A methionine near the end of the first helix of cytochrome c-551 sits in the middle of this binding site, amid a run of leucines and alanines. Beside that greasy stretch lies a more polar surface carrying lysines and arginines. The cytochrome, from Pseudomonadota, is our target, and the binder is a helical minibinder of 94 residues.

Target sequence: MRHVLKGLATAAALMLSAAAQAGNPAPDEAGAMALLKESKCLTCHSVDKKKDGPAYIEVAKKYRGKADAEAKLTLWVSKKHTVEIDGEEEEHGMVKTRDAGRISNLVRWILSH

Starting binder sequence: SSKEDAEEFKKEFDKMVDNIPSSPPSEEFIQAASEAFMKEFDKFVEEVKKLSPEEAKEVLEILDDFVFKMSLIMHLQGLNGAREAFLAKWEALQ

Computed backbone of the complex, before any changes:
Amino acid sequence: MRHVLKGLATAAALMLSAAAQAGNPAPDEAGAMALLKESKCLTCHSVDKKKDGPAYIEVAKKYRGKADAEAKLTLWVSKKHTVEIDGEEEEHGMVKTRDAGRISNLVRWILSH
Amino acid sequence: SSKEDAEEFKKEFDKMVDNIPSSPPSEEFIQAASEAFMKEFDKFVEEVKKLSPEEAKEVLEILDDFVFKMSLIMHLQGLNGAREAFLAKWEALQ
């Protein structure tokens, strides 16, 4: 098992380093908003104002011009994280779906700002 | 044990996800990386088939998140055929 998993880890690293952005169709805003509501993201986020989390316009600025932005953000929102809010560690939620198309649409919508 | 090996793999994979290098991909590189990944995944599938049902269940539970995240990467890369084959092989182990 261990030897095979080392080979798999190497191949997974190649796939992650090859993460590319496909051509960008216009995101479906209604679909993005539905997923944000399902996942309770708007409790801590808004488009243009910082709340407990950064505004999505600031998230978009952070990733602007980075080729790996879509892959990094897609994997970020799909994992439970510990984040620091006002000097305290808190649990960051993850999207409440495993549907790849819905997740990528939300990420493209966030990055469109 | 196979469980311990899977746990160590998952920890290493989580570090890779947190530290994705920036690289401009070519279609040739994406295709080659996909082929290498599927070849290594086929080897993993054969090793899982050698496990007892209980051992296999433990390994598959630990690696579910890895499979999910790799399927997201394949989706973003436009590798829909490879993604379907990958998920079908994973489902067949359940």
């Amino acid at each position: 098992m261990r030897h095979v998993l080392k080979g798999l880890a190497t191949a997974a690293a190649l796939m992650l380093s090859a993460a590319a952005q496909a051509g960008n169709p216009a995101p479906d805003e209604a679909g993005a908003m539905a997923l944000l509501k399902e996942s309770k993201c708007l409790t801590c986020h808004s488009v243009d104002k910082k709340k407990d989390g950064p505004a999505y316009i600031e998230v978009a600025k952070k990733y602007r011009g980075k080729a790996d932005a879509e892959a990094k953000l897609t994997l970020w929102v799909s994992k439970k994280h510990t984040v620091e809010i006002d000097g305290e560690e808190e649990e960051h939620g993850m999207v409440k779906t495993r549907d790849a198309g819905r997740i990528s649409n939300l990420v493209r919508w966030i990055l469109s700002h | 044990s196979s469980k311990e090996d899977a746990e160590e793999f998952k920890k290493e994979f989580d570090k890779m996800v947190d530290n994705i290098p920036s690289s401009p991909p070519s279609e040739e590189f994406i295709q080659a990386a996909s082929e290498a990944f599927m070849k290594e995944f086929d080897k993993f599938v054969e090793e899982v088939k050698k496990l007892s049902p209980e051992e296999a269940k433990e390994v598959l539970e630990i690696l579910d998140d890895f499979v999910f995240k790799m399927s997201l990467i394949m989706h973003l890369q436009g590798l829909n055929g490879a993604r379907e084959a990958f998920l079908a092989k994973w489902e067949a182990l359940q």

Every structure and effect here is computed rather than measured, by comparing modelled interfaces. Mutations are always in the binder, and each design is built on the current lead, the best so far.

We begin with K to Q at position 69, in the binder's third helix, where the lysine rests against target L75 and K79. The mutation is expected to strengthen the complex, and this design becomes the current lead. Glutamine keeps both contacts and adds a hydrogen bond to the backbone of L75. It probably also helps to remove a positive charge from beside K79.

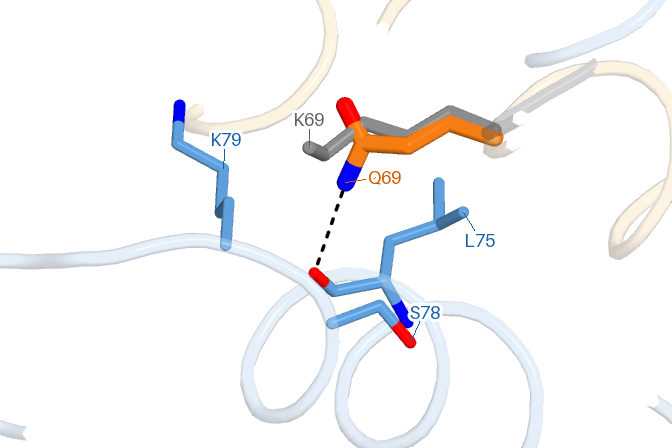
K to Q at position 69 beside target L75, S78 and K79, with the old side chain gray, the new one orange and target residues blue. Here and below, any dashes link polar atoms that lie close in one sampled model; some don't hold up in repeat predictions, and the text doesn't count them.

Next is S to Q at position 34, in the second helix, where serine only grazes target M15. With the current lead as the baseline, predicted affinity stays about level, so serine remains. Glutamine makes no more of M15, suggesting that this position lies at the interface's edge.

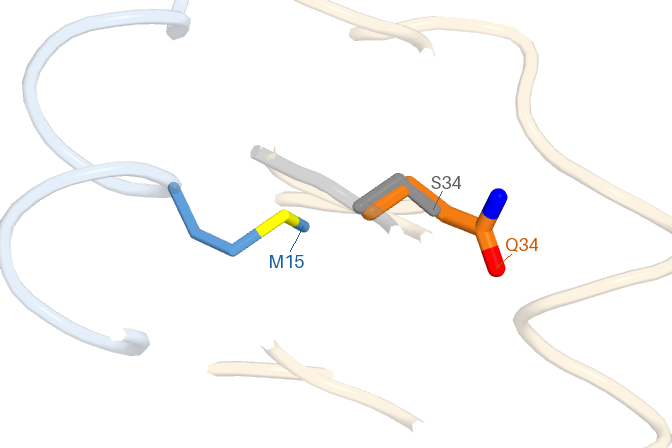
S to Q at position 34, near target M15.

The next design combines A to S at position 36, E to T at 40 and M to D at 70. Binder A36 skims target A11, E40 lies against target G7, L8 and A11, and M70 covers target A12 and M15. Predicted affinity turns out far lower, and the mutations are dropped. T40 loses A11, while D70 hardly reaches its partners. A charge facing the greasy helix is a plausible culprit, though no mutation is tested alone.

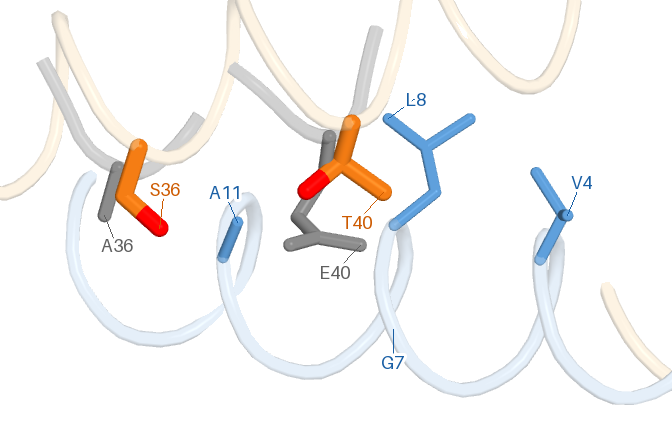
E to T at position 40 and A to S at 36, with target V4, G7, L8 and A11.

Now come A to V at position 33, F to L at 66 and R to W at 83. The alanine nestles against target L14 and M15, the phenylalanine meets target L8, and the arginine brushes target A100. Following these mutations, the modelled complex is far less stable, and they are discarded. The model cannot place the binder reliably. Valine may crowd a tight spot, but there are no contacts to check that against.

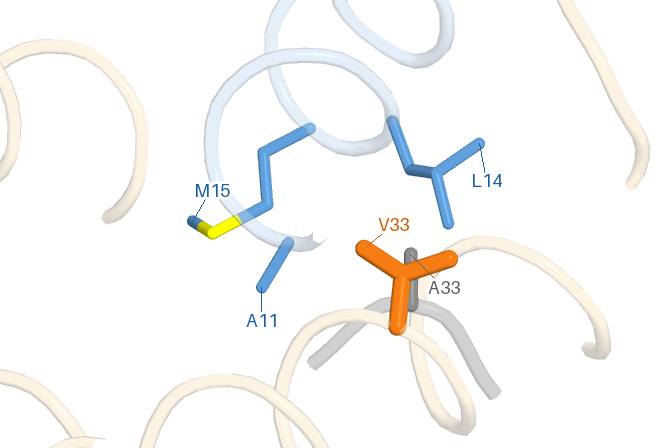
A to V at position 33, with target A11, L14 and M15.

Another design makes S to D at position 22, P to I at 24 and I to T at 30. Loop residue S22 barely reaches target D68, P24 has no consistent partner, and I30 glances off target A18. This variant is predicted to associate more readily and becomes the current lead. D22 meets target K66 and hydrogen-bonds to the backbone of target A67, despite the like charge of D68 nearby. I24 reaches target A22, and T30 settles against A18. The added contacts probably explain the gain, which belongs to the set.

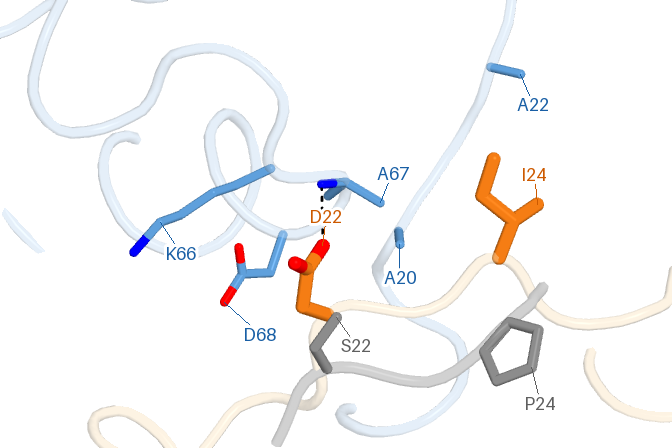
S to D at position 22 and P to I at 24, with target A20, A22, K66, A67 and D68.

Then we have A to T at position 36, where alanine lightly touches target A11. This is expected to leave the complex essentially unchanged, and the current lead stands. Threonine skims A11 and target L14, apparently too lightly to matter.

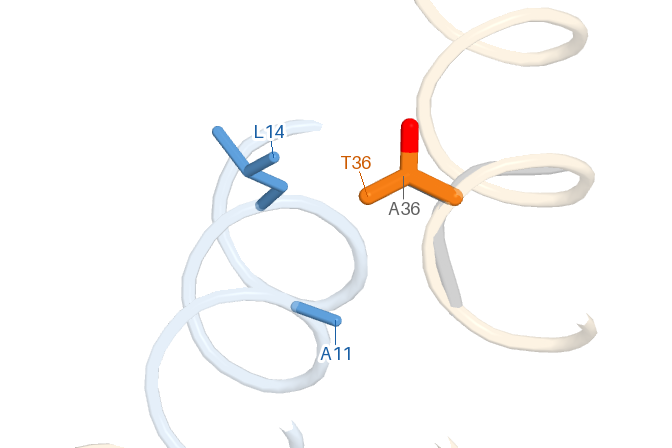
A to T at position 36, near target A11 and L14.

In the first helix, D to E at position 5 lengthens a residue that lies against target R2 and hydrogen-bonds to its backbone. Predicted affinity holds at about the baseline, so aspartate stays. E5 keeps those contacts, touches target M1 and forms a salt bridge with R2, as does binder E8. Exposed salt bridges often add little, because water competes for the charges.

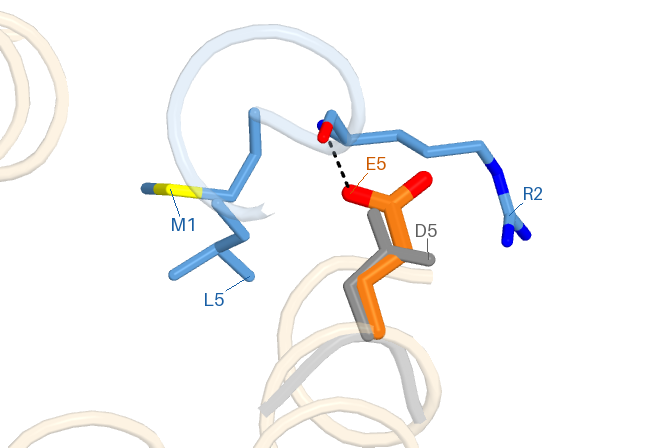
D to E at position 5, with target M1, R2 and L5.

The following design pairs P to L at position 21 with H to A at 75. The proline rests on target S17, and the histidine hydrogen-bonds to target S104 and the backbone of target A100. Computed affinity comes out far lower, and neither is kept. Leucine leaves S17, and alanine cannot make the histidine's side-chain hydrogen bonds. Either loss could be responsible.

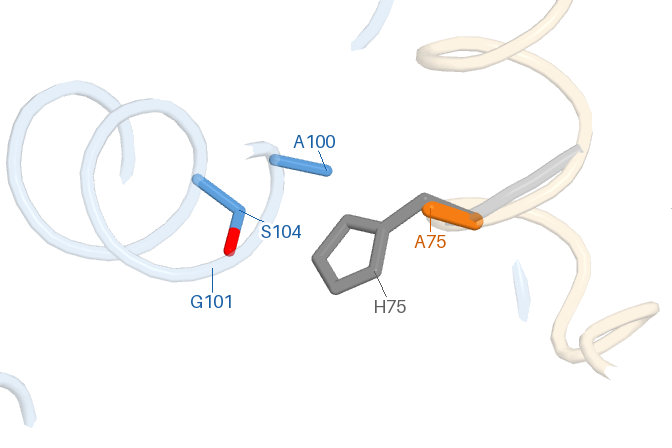
H to A at position 75, with target A100, G101 and S104.

Next come S to L at position 2, F to I at 68 and R to E at 83. Binder S2 touches target M1, F68 spans target S78, R98 and I103, and R83 is just within reach of target A100. The resulting complex is predicted to be far less stable, so the current lead holds. Positions 2 and 83 keep their contacts, but I68 retains only R98. Losing the broad ring may be the main cost, though it is not isolated.

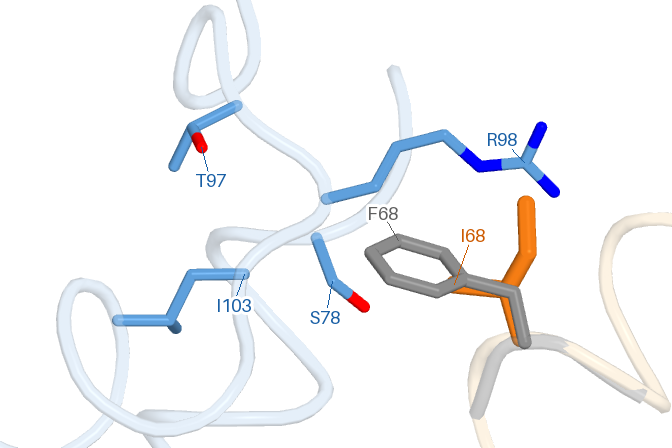
F to I at position 68, with target S78, T97, R98 and I103.

Now take I to D at position 20, P to T at 25 and L to E at 76. The isoleucine contacts target L16, D68 and K72, the proline target A18 and A20, and the leucine target E70, A71 and T74. The variant is expected to associate far less readily and is set aside. No dependable bound arrangement emerges. Plausibly, acids are unwelcome where hydrophobic side chains sat beside the target's own acidic residues.

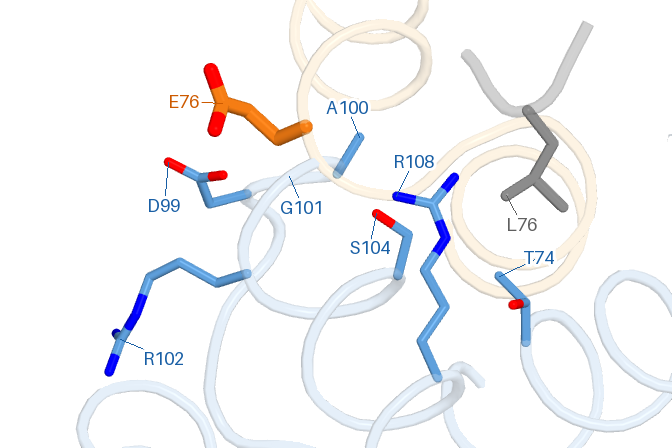
L to E at position 76, overlaid on the earlier design's pose, with target residues including T74, A100, S104 and R108.

Q to K at position 69 restores the original lysine. In the current lead, the glutamine hydrogen-bonds to target S78 and the backbone of target L75. The mutation is expected to weaken the complex greatly, so glutamine stays. Lysine loses both bonds and again lies against target K79, supporting the idea that this spot prefers a neutral hydrogen-bonding group.

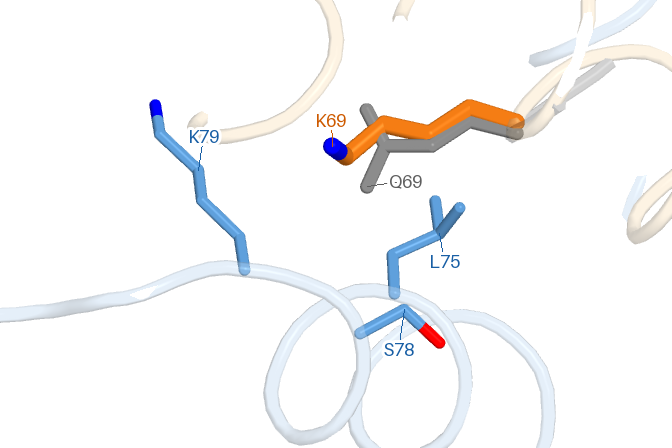
Q to K at position 69, with target L75, S78 and K79.

L to M at position 63 alters a residue that scarcely meets target L5. Against the current lead, modelled affinity is about the same, and leucine is retained. Flexible methionine does reach L5, but the extra contact brings no evident benefit.

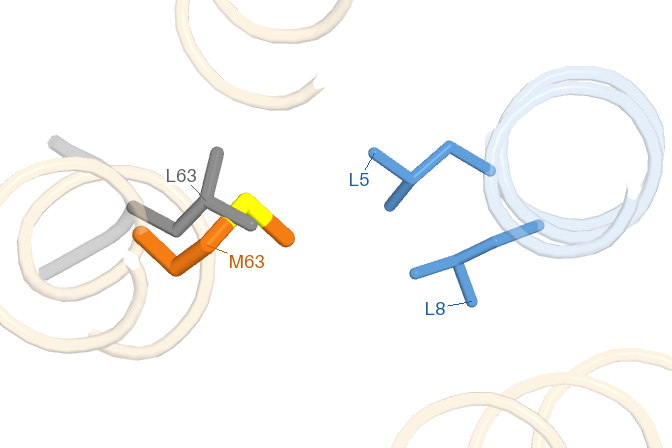
L to M at position 63, near target L5 and L8.

The next design joins F to L at position 9 with A to T at 36. The phenylalanine covers target L5, L8 and A9, while the alanine grazes target A11. Predicted affinity turns out higher, and both mutations enter the current lead. Binder L9 keeps L8 and A9 but gives up L5, and binder F66 gains target A12. Since T36 alone made little difference, leucine is the likelier cause, perhaps by letting the helices settle together.

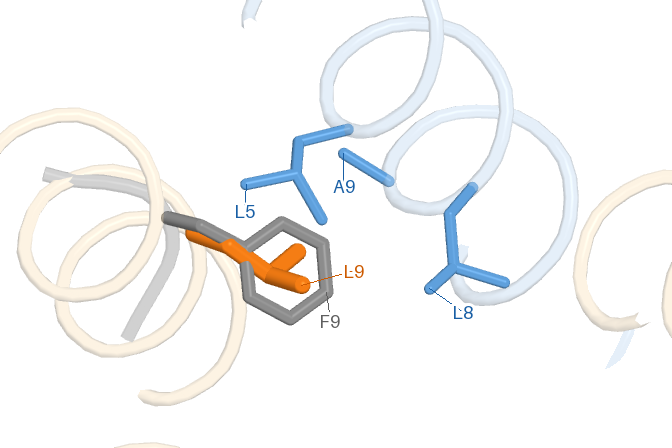
F to L at position 9, with target L5, L8 and A9.

Larger side chains arrive with S to F at position 2, S to M at 23 and Q to W at 69. Binder S2 meets target M1, S23 brushes target A20 and A67, and Q69 bonds to the backbone of target L75. Following these mutations, the computed complex is far less stable, and none is carried forward. F2 still meets M1, and M23 gains contacts including target S17, A18 and A71. W69 lies against target L75, S78 and K79 without the hydrogen bond. That loss, or crowding, may outweigh the added contact.

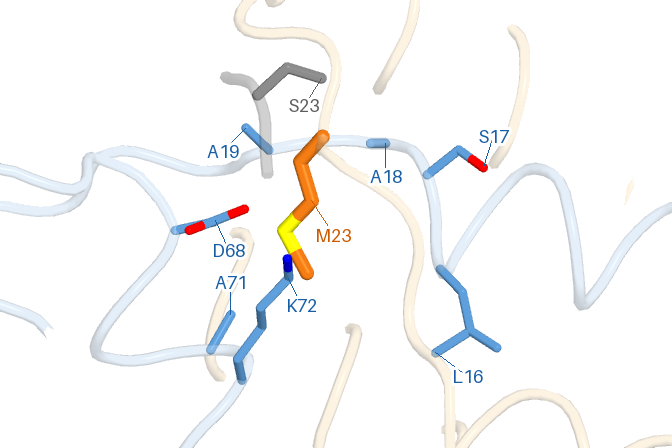
S to M at position 23, with the old binder overlaid on the new pose and target residues including S17, A18, A19, D68 and A71.

A to Y at position 6 enlarges a residue that hardly touches target L5. The variant is predicted to associate about as readily as the current lead and is not adopted. Tyrosine reaches target M1 and L5, but binder S2 loses M1 and binder D5 loses its hydrogen bond to target R2, so the effects may cancel.

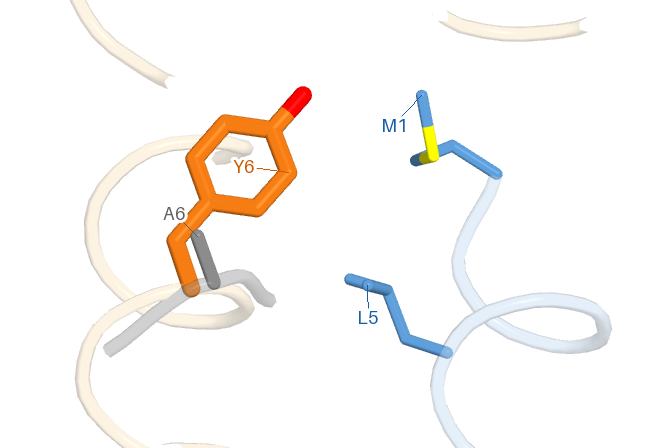
A to Y at position 6, with target M1 and L5.

P to D at position 21 replaces the loop proline that rests on target S17. This is expected to weaken the complex, and proline stays. Aspartate leaves S17 and only skirts target A20 and D68. Like the earlier leucine, it lacks the ring that probably holds this loop in shape.

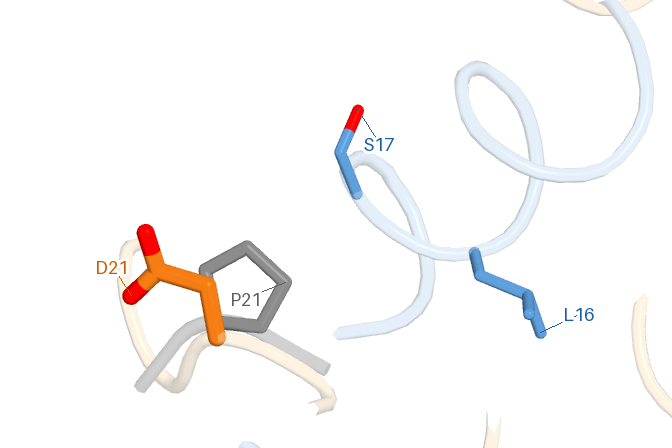
P to D at position 21, with target L16 and S17.

We then combine P to L at position 21 with F to L at 68. The proline's partner is target S17, and the phenylalanine's are target S78, R98 and I103. Relative to the current lead, predicted affinity falls sharply, and the pair is rejected. L21 again abandons S17, while L68, like isoleucine before it, keeps only R98. Both probably contribute, in unknown shares.

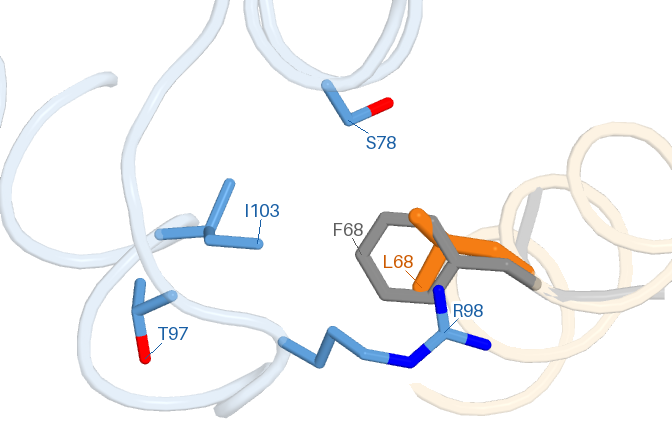
F to L at position 68, with target S78, T97, R98 and I103.

Consider F to L at position 13, F to T at 37 and K to R at 43. Binder F13 touches target L16, F37 stretches across target L8, A11, A12 and M15, and K43 meets target V4. Modelled affinity turns out lower, leaving the current lead in place. L13 and R43 barely reach the target, and T37 keeps only M15. Thinner hydrophobic coverage is the likely reason, though no single mutation can be blamed.

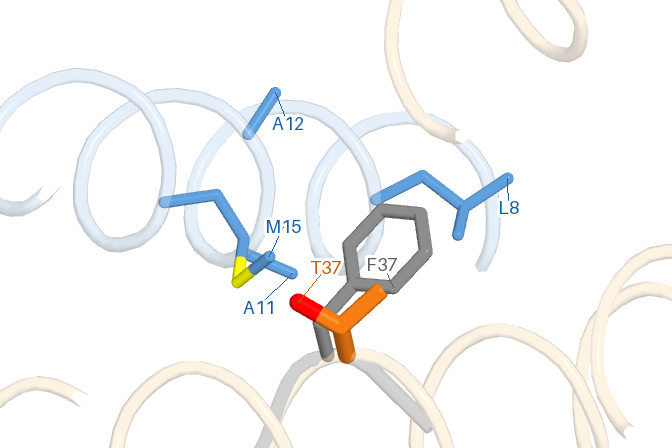
F to T at position 37, with target L8, A11, A12 and M15.

The best design overall carries L9, D22, I24, T30, T36 and Q69, and is predicted to bind far better than the start.

Final binder sequence: SSKEDAEELKKEFDKMVDNIPDSIPSEEFTQAASETFMKEFDKFVEEVKKLSPEEAKEVLEILDDFVFQMSLIMHLQGLNGAREAFLAKWEALQ

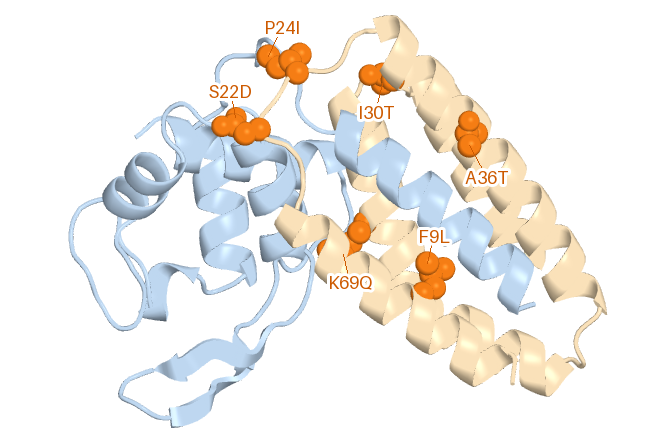
The whole final complex, with the target pale blue, the binder pale orange and side chains that differ from the start as orange spheres.

For this target, the predictions favor a close hydrophobic fit around its first helix. Binder L9, A33, F37, F44, F66 and M70 cover target L8, A12, M15 and their neighbors. Size must suit the spot, with leucine apparently preferable to phenylalanine at position 9.

On the adjoining surface, they favor a neutral hydrogen-bonding glutamine at binder position 69, facing target L75 and S78. Binder F68, H75 and L76 also look worth keeping, although each was changed only alongside other mutations. In the binder's loop, they favor P21, with D22 and I24 adopted together with nearby T30.

The predictions argue against lysine beside target K79 and, less directly, against acids in place of hydrophobic contacts or smaller side chains at binder positions 37 and 68. Longer side chains at binder positions 5, 6, 34 and 63 are expected to add little.